# An antibody Fv against a Paenibacillus DUF2577 protein, edit by edit

The surface this antibody covers is a short, acidic helical stretch flanked by strands and loops that expose both hydrophobic and polar side chains. It belongs to a DUF2577 domain-containing protein from Paenibacillus.

Target sequence: MIDVIKRVSIAAVDSTNPVTIAYGTVTSTSPFEVLVDQRFTLPEEVLVIPEYASKLNLVNGDKILMLRVQGGQNFVVLDRLVNP

Starting Fv: VH: EVQLVESGGGLVQPGGSLKLSCAASGFTFSDYSINWVRQAPGKGLEWVARISIKSRNYDTYYADSVKDRFTISRDDSKNTAYLQMNNLKTEDTAVYYCARVEHTKHLRFDYWGQGTLVTVSS VL: QTVVTQEPSLTVSPGGTVTLTCGSSTGAVFDLNFPNWVQQKPGQAPRGLIGSTNNRVSGTPARFSGSLLGGKAALTLSGVQPEDEAEYYCLLFYQRDRVFGGGTKLTVL

Backbone model:
């Protein structure tokens, strides 16, 4: 009983695409472009770039940390990763 | 309520120039990227160009077929986007539509204008 | 050159169900290609129906639904009406480009 309730509850939460960590590689700085999963350059419309992130002086090849917001359609740029 | 109205189409000879306008109303224009899409007579839709919003430095993007000949721009104070078309070729003959895409929300080409006809002919 | 491929034409009876597909020359289609579906009736401007796979534009009838199916984007019409006779374009988002498919002409007979 409890195990079935836990499994169904976890599946229900996962179906909402809860917030996750996402990792990107900077592929261009002008315009700013980020490659995710070694395959997708994100459309610029889904990137949320806070003011502090715009001042990181990112360069091509930098690894960055992002949050993929619940629902999966927006990515918040957080910071440059060290020791990727 | 949401409207996009294209203007500036017409007949022009090869090598000539035209400037199209896309006048917007009924929404917060500055929140949307603006796209130009064309349709040659009897053919499908072809994406031409887009211009991003202020927070993305109004970055511009072009299809290879029009790169270096067309320039997209916008004036958010006038709720208007523009497409400057130079060195026009007969293959540029089409109805030109503008369409919007909202940033950081639903990525939909949700509203389109009525189109303006550009004919490039000797 | 990236190519987006759609069936050139499909026919469906009124009240029937039809599925249109949208494939990419780059491989499987994913939600990060943000598939859009656009309807165009003869002599009219295009009209947005769906974006981001299954996100309906305001005013899109509930009989239109989008999905990812077998490595392609798909538009399913359930309970097709005569007024659904139109050309349907899919549009995929790529790195910098937005690429339309060739369109599917849907005939309702």
């Amino acid at each position: 009983m409890i195990d079935v309730i836990k499994r169904v509850s976890i599946a229900a939460v996962d179906s909402t695409n809860p917030v996750t960590i996402a990792y990107g590689t900077v592929t261009s700085t002008s315009p700013f472009e980020v490659l995710v999963d070694q395959r997708f350059t994100l459309p610029e419309e889904v990137l949320v770039i806070p003011e502090y992130a715009s001042k990181l002086n990112l360069v091509n090849g930098d690894k960055i940390l992002m949050l993929r917001v619940q629902g999966g359609q927006n990515f918040v740029v957080l910071d440059r990763l060290v020791n990727p | 309520e949401v409207q996009l109205v294209e203007s500036g189409g017409g007949l022009v000879q090869p090598g000539g120039s035209l400037k199209l306008s896309c006048a917007a109303s009924g929404f917060t224009f500055s929140d949307y990227s603006i796209n130009w899409v064309r349709q040659a007579p009897g053919k499908g839709l072809e994406w031409v160009a887009r211009i991003s919003i202020k927070s993305r430095n109004y970055d511009t993007y072009y299809a290879d077929s029009v790169k270096d000949r067309f320039t997209i721009s916008r004036d958010d104070s006038k709720n208007t986007a523009y497409l400057q078309m130079n060195n026009l070729k007969t293959e540029d003959t089409a109805v030109y539509y503008c369409a919007r895409v909202e940033h950081t929300k639903h990525l939909r080409f949700d509203y389109w204008g009525q189109g303006t006809l550009v004919t490039v002919s000797s | 050159q990236t190519v987006v491929t759609q069936e050139p034409s499909l026919t469906v009876s009124p009240g029937g169900t039809v599925t249109l597909t949208c494939g990419s020359s780059t491989g499987a289609v994913f939600d990060l290609n943000f598939p859009n579906w656009v309807q165009q009736k003869p002599g009219q401007a295009p009209r947005g129906l769906i974006g981001s796979t299954n996100n309906r534009v305001s005013g899109t009838p509930a009989r239109f639904s989008g999905s990812l199916l077998g490595g392609k984007a798909a538009l399913t019409l359930s309970g097709v009406q005569p007024e659904d006779e139109a050309e349907y374009y899919c549009l995929l988002f790529y790195q910098r480009d937005r690429v339309f498919g060739g369109g599917t002409k849907l005939t309702v007979l």

Every structure and binding effect here is computed, not measured. Numbering is sequential along each chain and follows no antibody scheme. Each round edits the baseline, the best design so far.

## Round 1: heavy-chain p.Arg56Tyr; light-chain p.Ser52Thr and p.Arg96Met

Heavy-chain Arg56 forms a salt bridge with target Glu44, as light-chain Arg96 does with target Glu33. Light-chain Ser52 grazes target Gln73.

Replacing all three brings a large predicted loss. The variant cannot be placed reliably on the target, but removing two positive partners of acidic residues is a plausible cause.

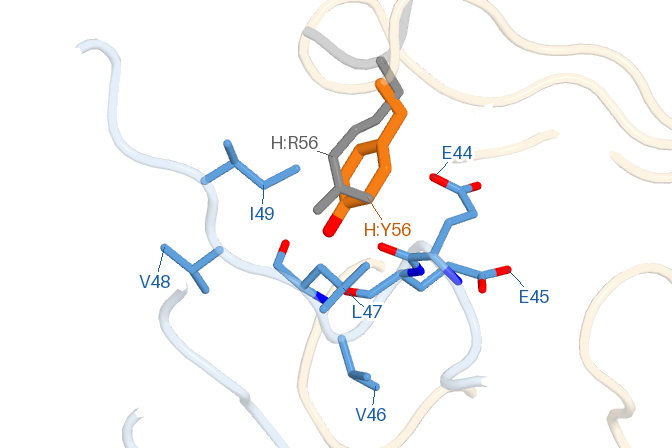
Heavy-chain p.Arg56Tyr overlaid on the baseline pose, with the old side chain gray, the new one orange and target Glu44 through Ile49 blue. Throughout, dashed lines are the polar contacts of just the one model drawn; only those that persist from model to model count as bonds in the text.

## Round 2: heavy-chain p.Ser33Tyr

Heavy-chain Ser33, in CDR-H1, scarcely reaches target Glu45.

Tyrosine gives a large predicted gain and enters the baseline. Its ring rests against Glu45, probably filling space that serine leaves empty, although heavy-chain Arg56 loses its salt bridge to target Glu44.

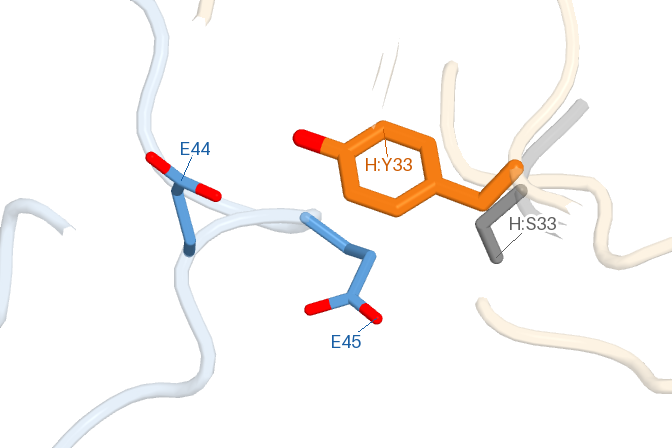
Heavy-chain p.Ser33Tyr beside target Glu44 and Glu45.

## Round 3: heavy-chain p.Tyr33Asn

The ring lying against target Glu45 now becomes a small amide.

The result is a predicted loss, so tyrosine stays. Asparagine hydrogen-bonds to target Glu44 and Glu45, which suggests that polar contacts alone cannot replace the ring's packing.

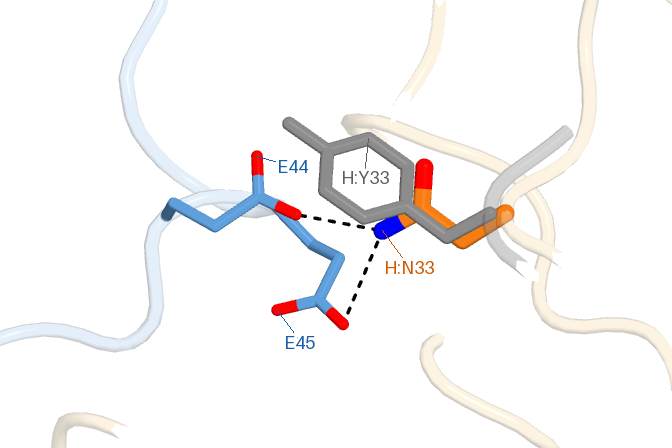
Heavy-chain p.Tyr33Asn beside target Glu44 and Glu45.

## Round 4: light-chain p.Gln95Gly

Light-chain Gln95, in CDR-L3, leans on Thr41 in a target strand.

Glycine yields a predicted gain and is kept. Its backbone hydrogen-bonds to that of Thr41, and the backbone of light-chain Arg96 bonds to target Glu33. Shedding the side chain probably lets the loop settle against the strand.

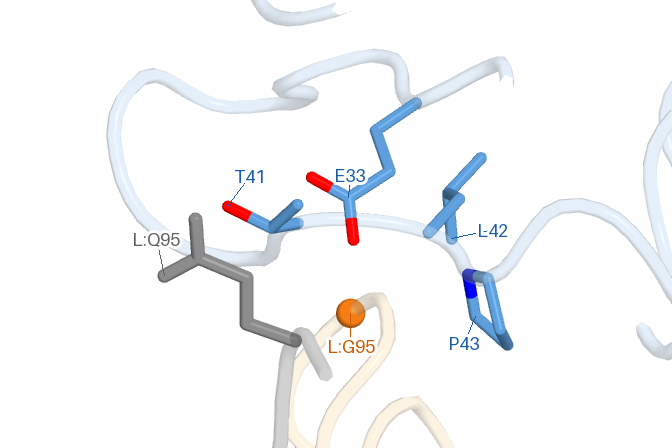
Light-chain p.Gln95Gly with target Glu33 and Thr41.

## Round 5: light-chain p.Leu32Trp, p.Asn55Gln and p.Gly95His

Light-chain Leu32 nestles among target Phe40, Leu42, Arg68 and Phe75. Light-chain Asn55 brushes target Gln73, and light-chain Gly95 holds the backbone bond to target Thr41.

A large predicted loss follows, with no dependable binding geometry. Tryptophan may overfill the hydrophobic patch, or histidine may disturb the loop's close approach.

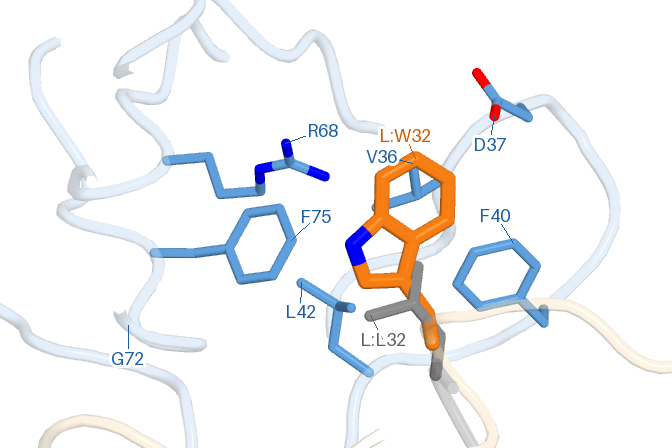
Light-chain p.Leu32Trp with target Phe40, Leu42, Arg68 and Phe75.

## Round 6: light-chain p.Leu32Asp, p.Phe34Val and p.Phe93Ile

Light-chain Leu32 covers that same patch. Light-chain Phe34 and Phe93 both meet target Pro43, with Phe34 also reaching target Val46 and Gln73.

Together the edits cause a large predicted loss. Aspartate pairs with target Arg68 but sits near negatively charged target Asp37 and abandons Leu42 and Phe75. Valine and isoleucine touch only Pro43. Reduced hydrophobic cover and charge repulsion are likely contributors.

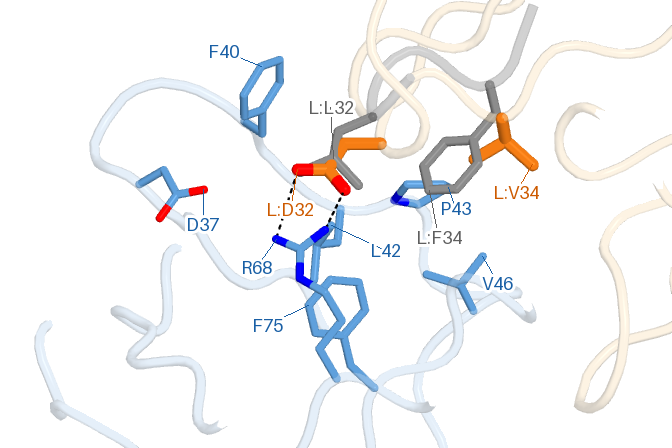
Light-chain p.Leu32Asp and p.Phe34Val with target Asp37, Phe40, Pro43 and Arg68.

## Round 7: light-chain p.Phe30Ala

Light-chain Phe30, in CDR-L1, lies against target Arg39 and Phe40.

Predicted binding is essentially unchanged, and the baseline stands. Alanine still touches Phe40, so the ring appears dispensable.

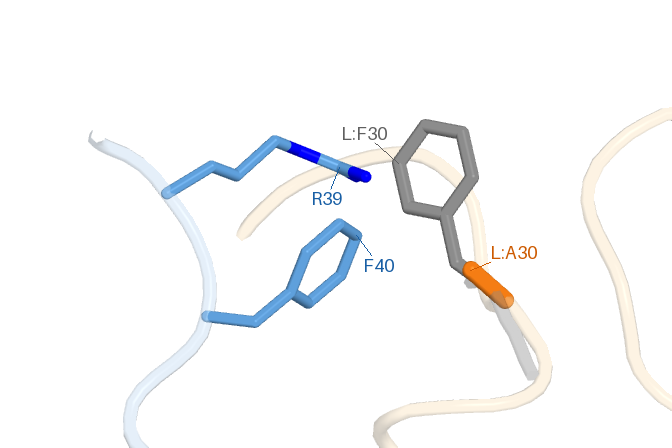
Light-chain p.Phe30Ala beside target Arg39 and Phe40.

## Round 8: heavy-chain p.Thr104Gly and p.Lys105Gly; light-chain p.Phe30Ala

In CDR-H3, heavy-chain Thr104 and Lys105 skim target Asn74, the lysine also brushing target Gln73. Light-chain Phe30 still meets target Arg39 and Phe40.

This combination earns a predicted gain, and all three edits carry forward. Both glycine backbones hydrogen-bond to Asn74, and Gly104 also bonds to the backbone of target Glu45, while heavy-chain His103 gives up similar bonds. Since the alanine alone is neutral, the likely source is the glycine pair, perhaps through a better-seated loop.

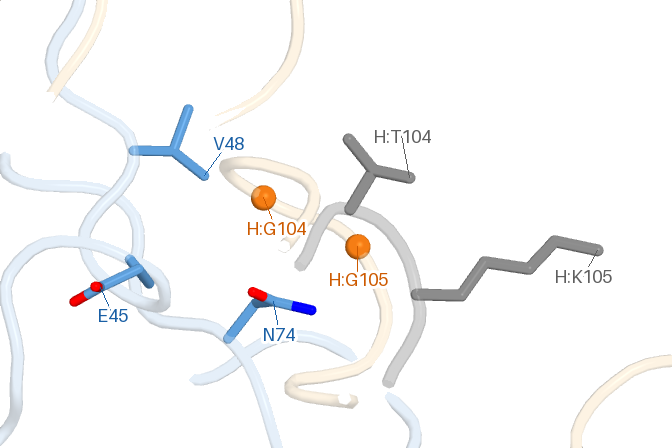
Heavy-chain p.Thr104Gly and p.Lys105Gly with target Glu45, Val48 and Asn74.

## Round 9: heavy-chain p.Asp59Phe; light-chain p.Leu32Phe and p.Arg96Tyr

Heavy-chain Asp59 touches target Pro31, close to the like charge of target Glu44. Light-chain Leu32 covers the hydrophobic patch, while light-chain Arg96 pairs with target Glu33 and hydrogen-bonds to target Ser28.

The three aromatics produce a predicted loss. Each spreads over more target surface, and tyrosine bonds to the backbones of target Phe32 and Glu44. Losing the Glu33 salt bridge may outweigh this, though no edit is isolated.

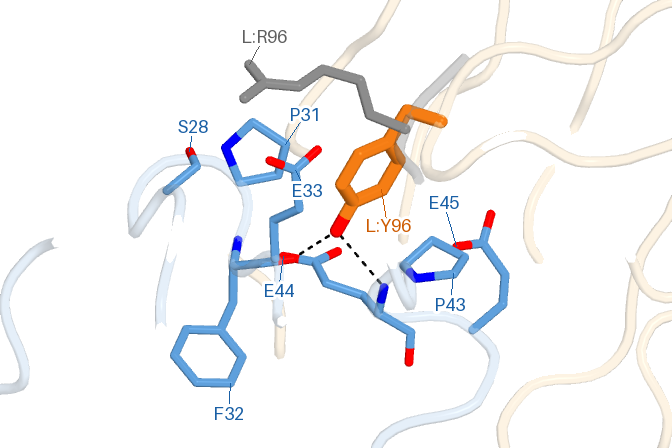
Light-chain p.Arg96Tyr with target Ser28, Phe32, Glu33 and Glu44.

## Round 10: heavy-chain p.Arg50Asn

Heavy-chain Arg50, in CDR-H2, touches target Pro31 and forms salt bridges with target Glu44 and Glu45.

The prediction stays about level, and arginine remains. Asparagine hardly reaches Glu45, while heavy-chain Asp59 gains a hydrogen bond to target Ser30. The bridges may only just repay the cost of stripping water from their charges.

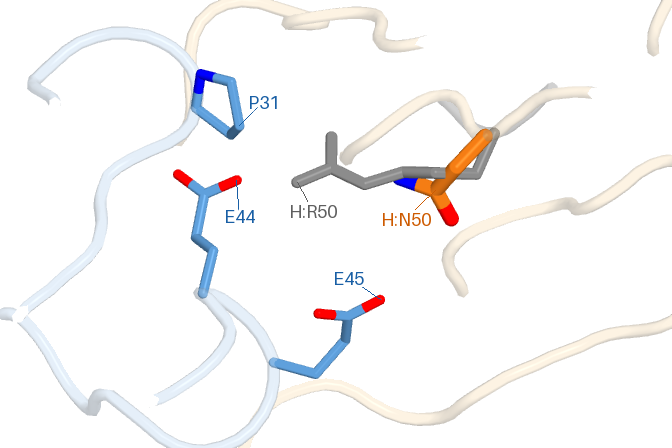
Heavy-chain p.Arg50Asn with target Pro31, Glu44 and Glu45.

## Round 11: light-chain p.Arg98His

Light-chain Arg98, in CDR-L3, also forms a salt bridge with target Glu45.

Histidine leads to a predicted loss. Shorter and mostly uncharged, it offers only a hydrogen bond, suggesting that charge and reach matter at this position.

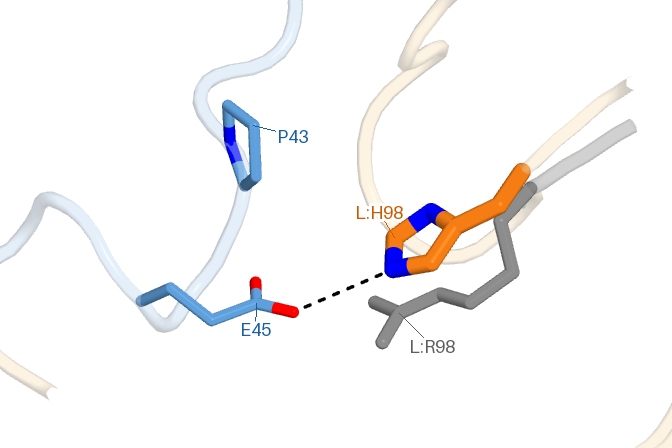
Light-chain p.Arg98His beside target Pro43 and Glu45.

## Round 12: heavy-chain p.His106Phe

Heavy-chain His106, in CDR-H3, has no persistent target contact.

The swap is predicted to be neutral and is not kept. Phenylalanine finds no lasting partner either, probably explaining the indifference.

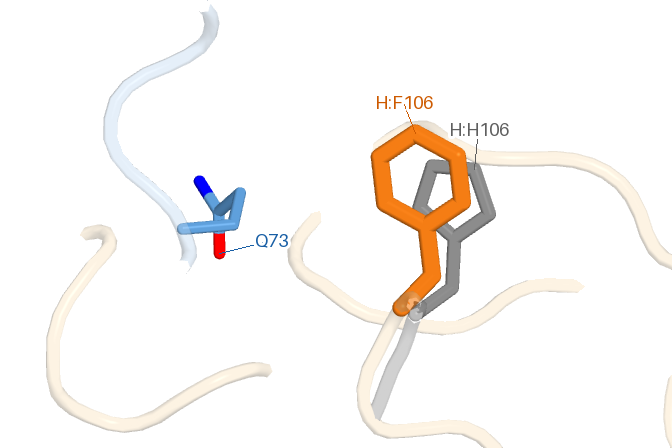
Heavy-chain p.His106Phe with target Gln73.

## Round 13: heavy-chain p.Arg50Pro and p.Arg56Lys; light-chain p.Ser52Lys

Both heavy-chain arginines pair with target Glu44; Arg50 also pairs with target Glu45, and Arg56 touches target Ile49. Light-chain Ser52 hydrogen-bonds to target Gln73.

The set shows a predicted loss. Proline loses contact, heavy-chain Lys56 touches Glu44 without a salt bridge, and light-chain Lys52 bonds to target Asn74 instead. Since Arg50 is replaceable by asparagine, likelier causes include backbone strain from proline or Glu44 losing both partners.

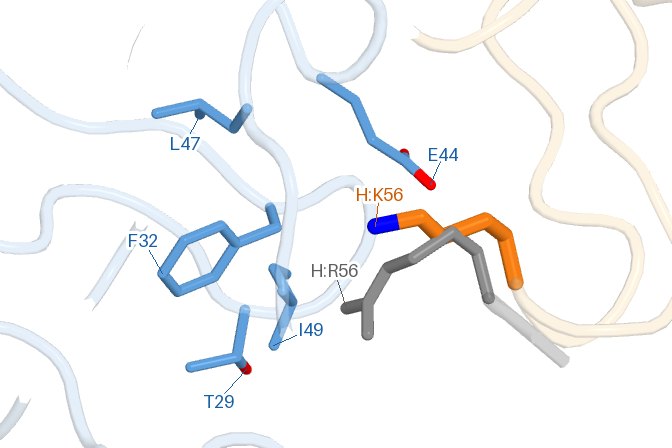
Heavy-chain p.Arg56Lys with target Glu44, Leu47 and Ile49.

## Round 14: heavy-chain p.Gly105Phe

Heavy-chain Gly105 bonds to target Asn74 through its backbone.

Adding a ring makes no appreciable predicted difference, so glycine stays. The backbone bond survives, suggesting that this position does not need glycine's flexibility.

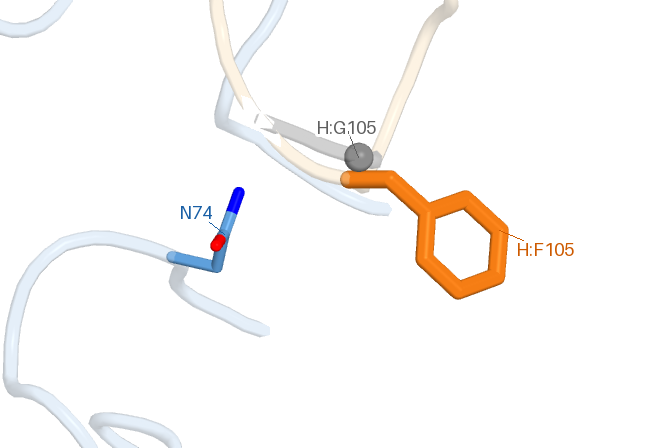
Heavy-chain p.Gly105Phe beside target Asn74.

## Round 15: heavy-chain p.Gly104Ala

The backbone of heavy-chain Gly104 bonds to target Glu45 and Asn74.

Predicted binding holds steady, as does the baseline. Alanine keeps the Glu45 bond without the Asn74 one, so a small side chain seems to fit.

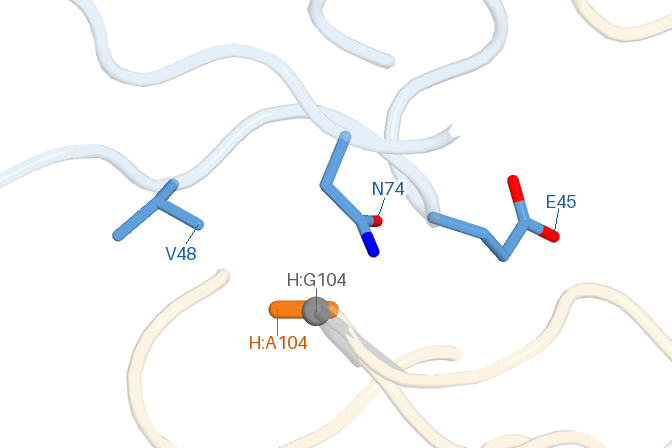
Heavy-chain p.Gly104Ala with target Glu45, Val48 and Asn74.

## Round 16: heavy-chain p.Arg50Leu; light-chain p.Ser52Asn and p.Gly95Lys

Heavy-chain Arg50 bridges target Glu44 and Glu45. Light-chain Ser52 and Gly95 hydrogen-bond to target Gln73 and Thr41, respectively.

These edits end in a predicted loss. All those bonds disappear, though lysine lies against target Glu33 and Thr41. Losing the Thr41 backbone bond is an explanation consistent with round 4, but the other edits may contribute.

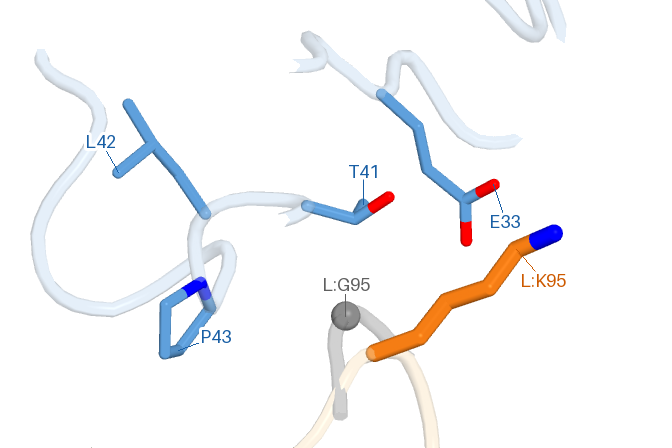
Light-chain p.Gln95Gly's position carrying p.Gly95Lys, with target Glu33 and Thr41.

## The resulting design

The best design comes from round 8 and shows a large predicted gain over the start. It carries heavy-chain p.Ser33Tyr, p.Thr104Gly and p.Lys105Gly with light-chain p.Phe30Ala and p.Gln95Gly, and its interface is modelled with confidence.

Final Fv: VH: EVQLVESGGGLVQPGGSLKLSCAASGFTFSDYYINWVRQAPGKGLEWVARISIKSRNYDTYYADSVKDRFTISRDDSKNTAYLQMNNLKTEDTAVYYCARVEHGGHLRFDYWGQGTLVTVSS VL: QTVVTQEPSLTVSPGGTVTLTCGSSTGAVADLNFPNWVQQKPGQAPRGLIGSTNNRVSGTPARFSGSLLGGKAALTLSGVQPEDEAEYYCLLFYGRDRVFGGGTKLTVL

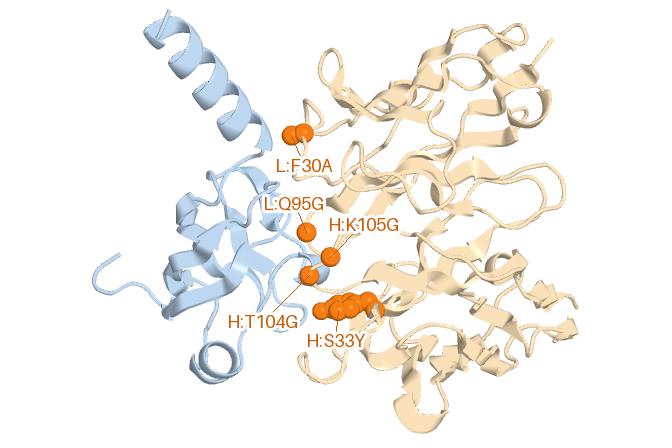
The whole complex, with the target pale blue, the binder pale orange and side chains that differ from the start as orange spheres.

## What this target wants

Around target Glu44 and Glu45, the predictions favor a tyrosine ring at heavy-chain 33 and arginine at light-chain 98. Arginines at heavy-chain 56 and light-chain 96 also look useful, though only combined edits test them. The one at heavy-chain 50 can give way to asparagine.

They also favor close backbone contact, with glycine at light-chain 95 against target Thr41 and glycine or alanine at heavy-chain 104 against target Glu45. Light-chain 30 and heavy-chain 105 and 106 tolerate the alternatives tried.

Over target Phe40, Leu42, Pro43 and Phe75, the favored design keeps hydrophobic light-chain Leu32 and Phe34. The combined edits argue against adding charge or bulk there, or shrinking the rings. Extra contacts elsewhere do not reliably compensate for lost packing or a lost, well-placed charge.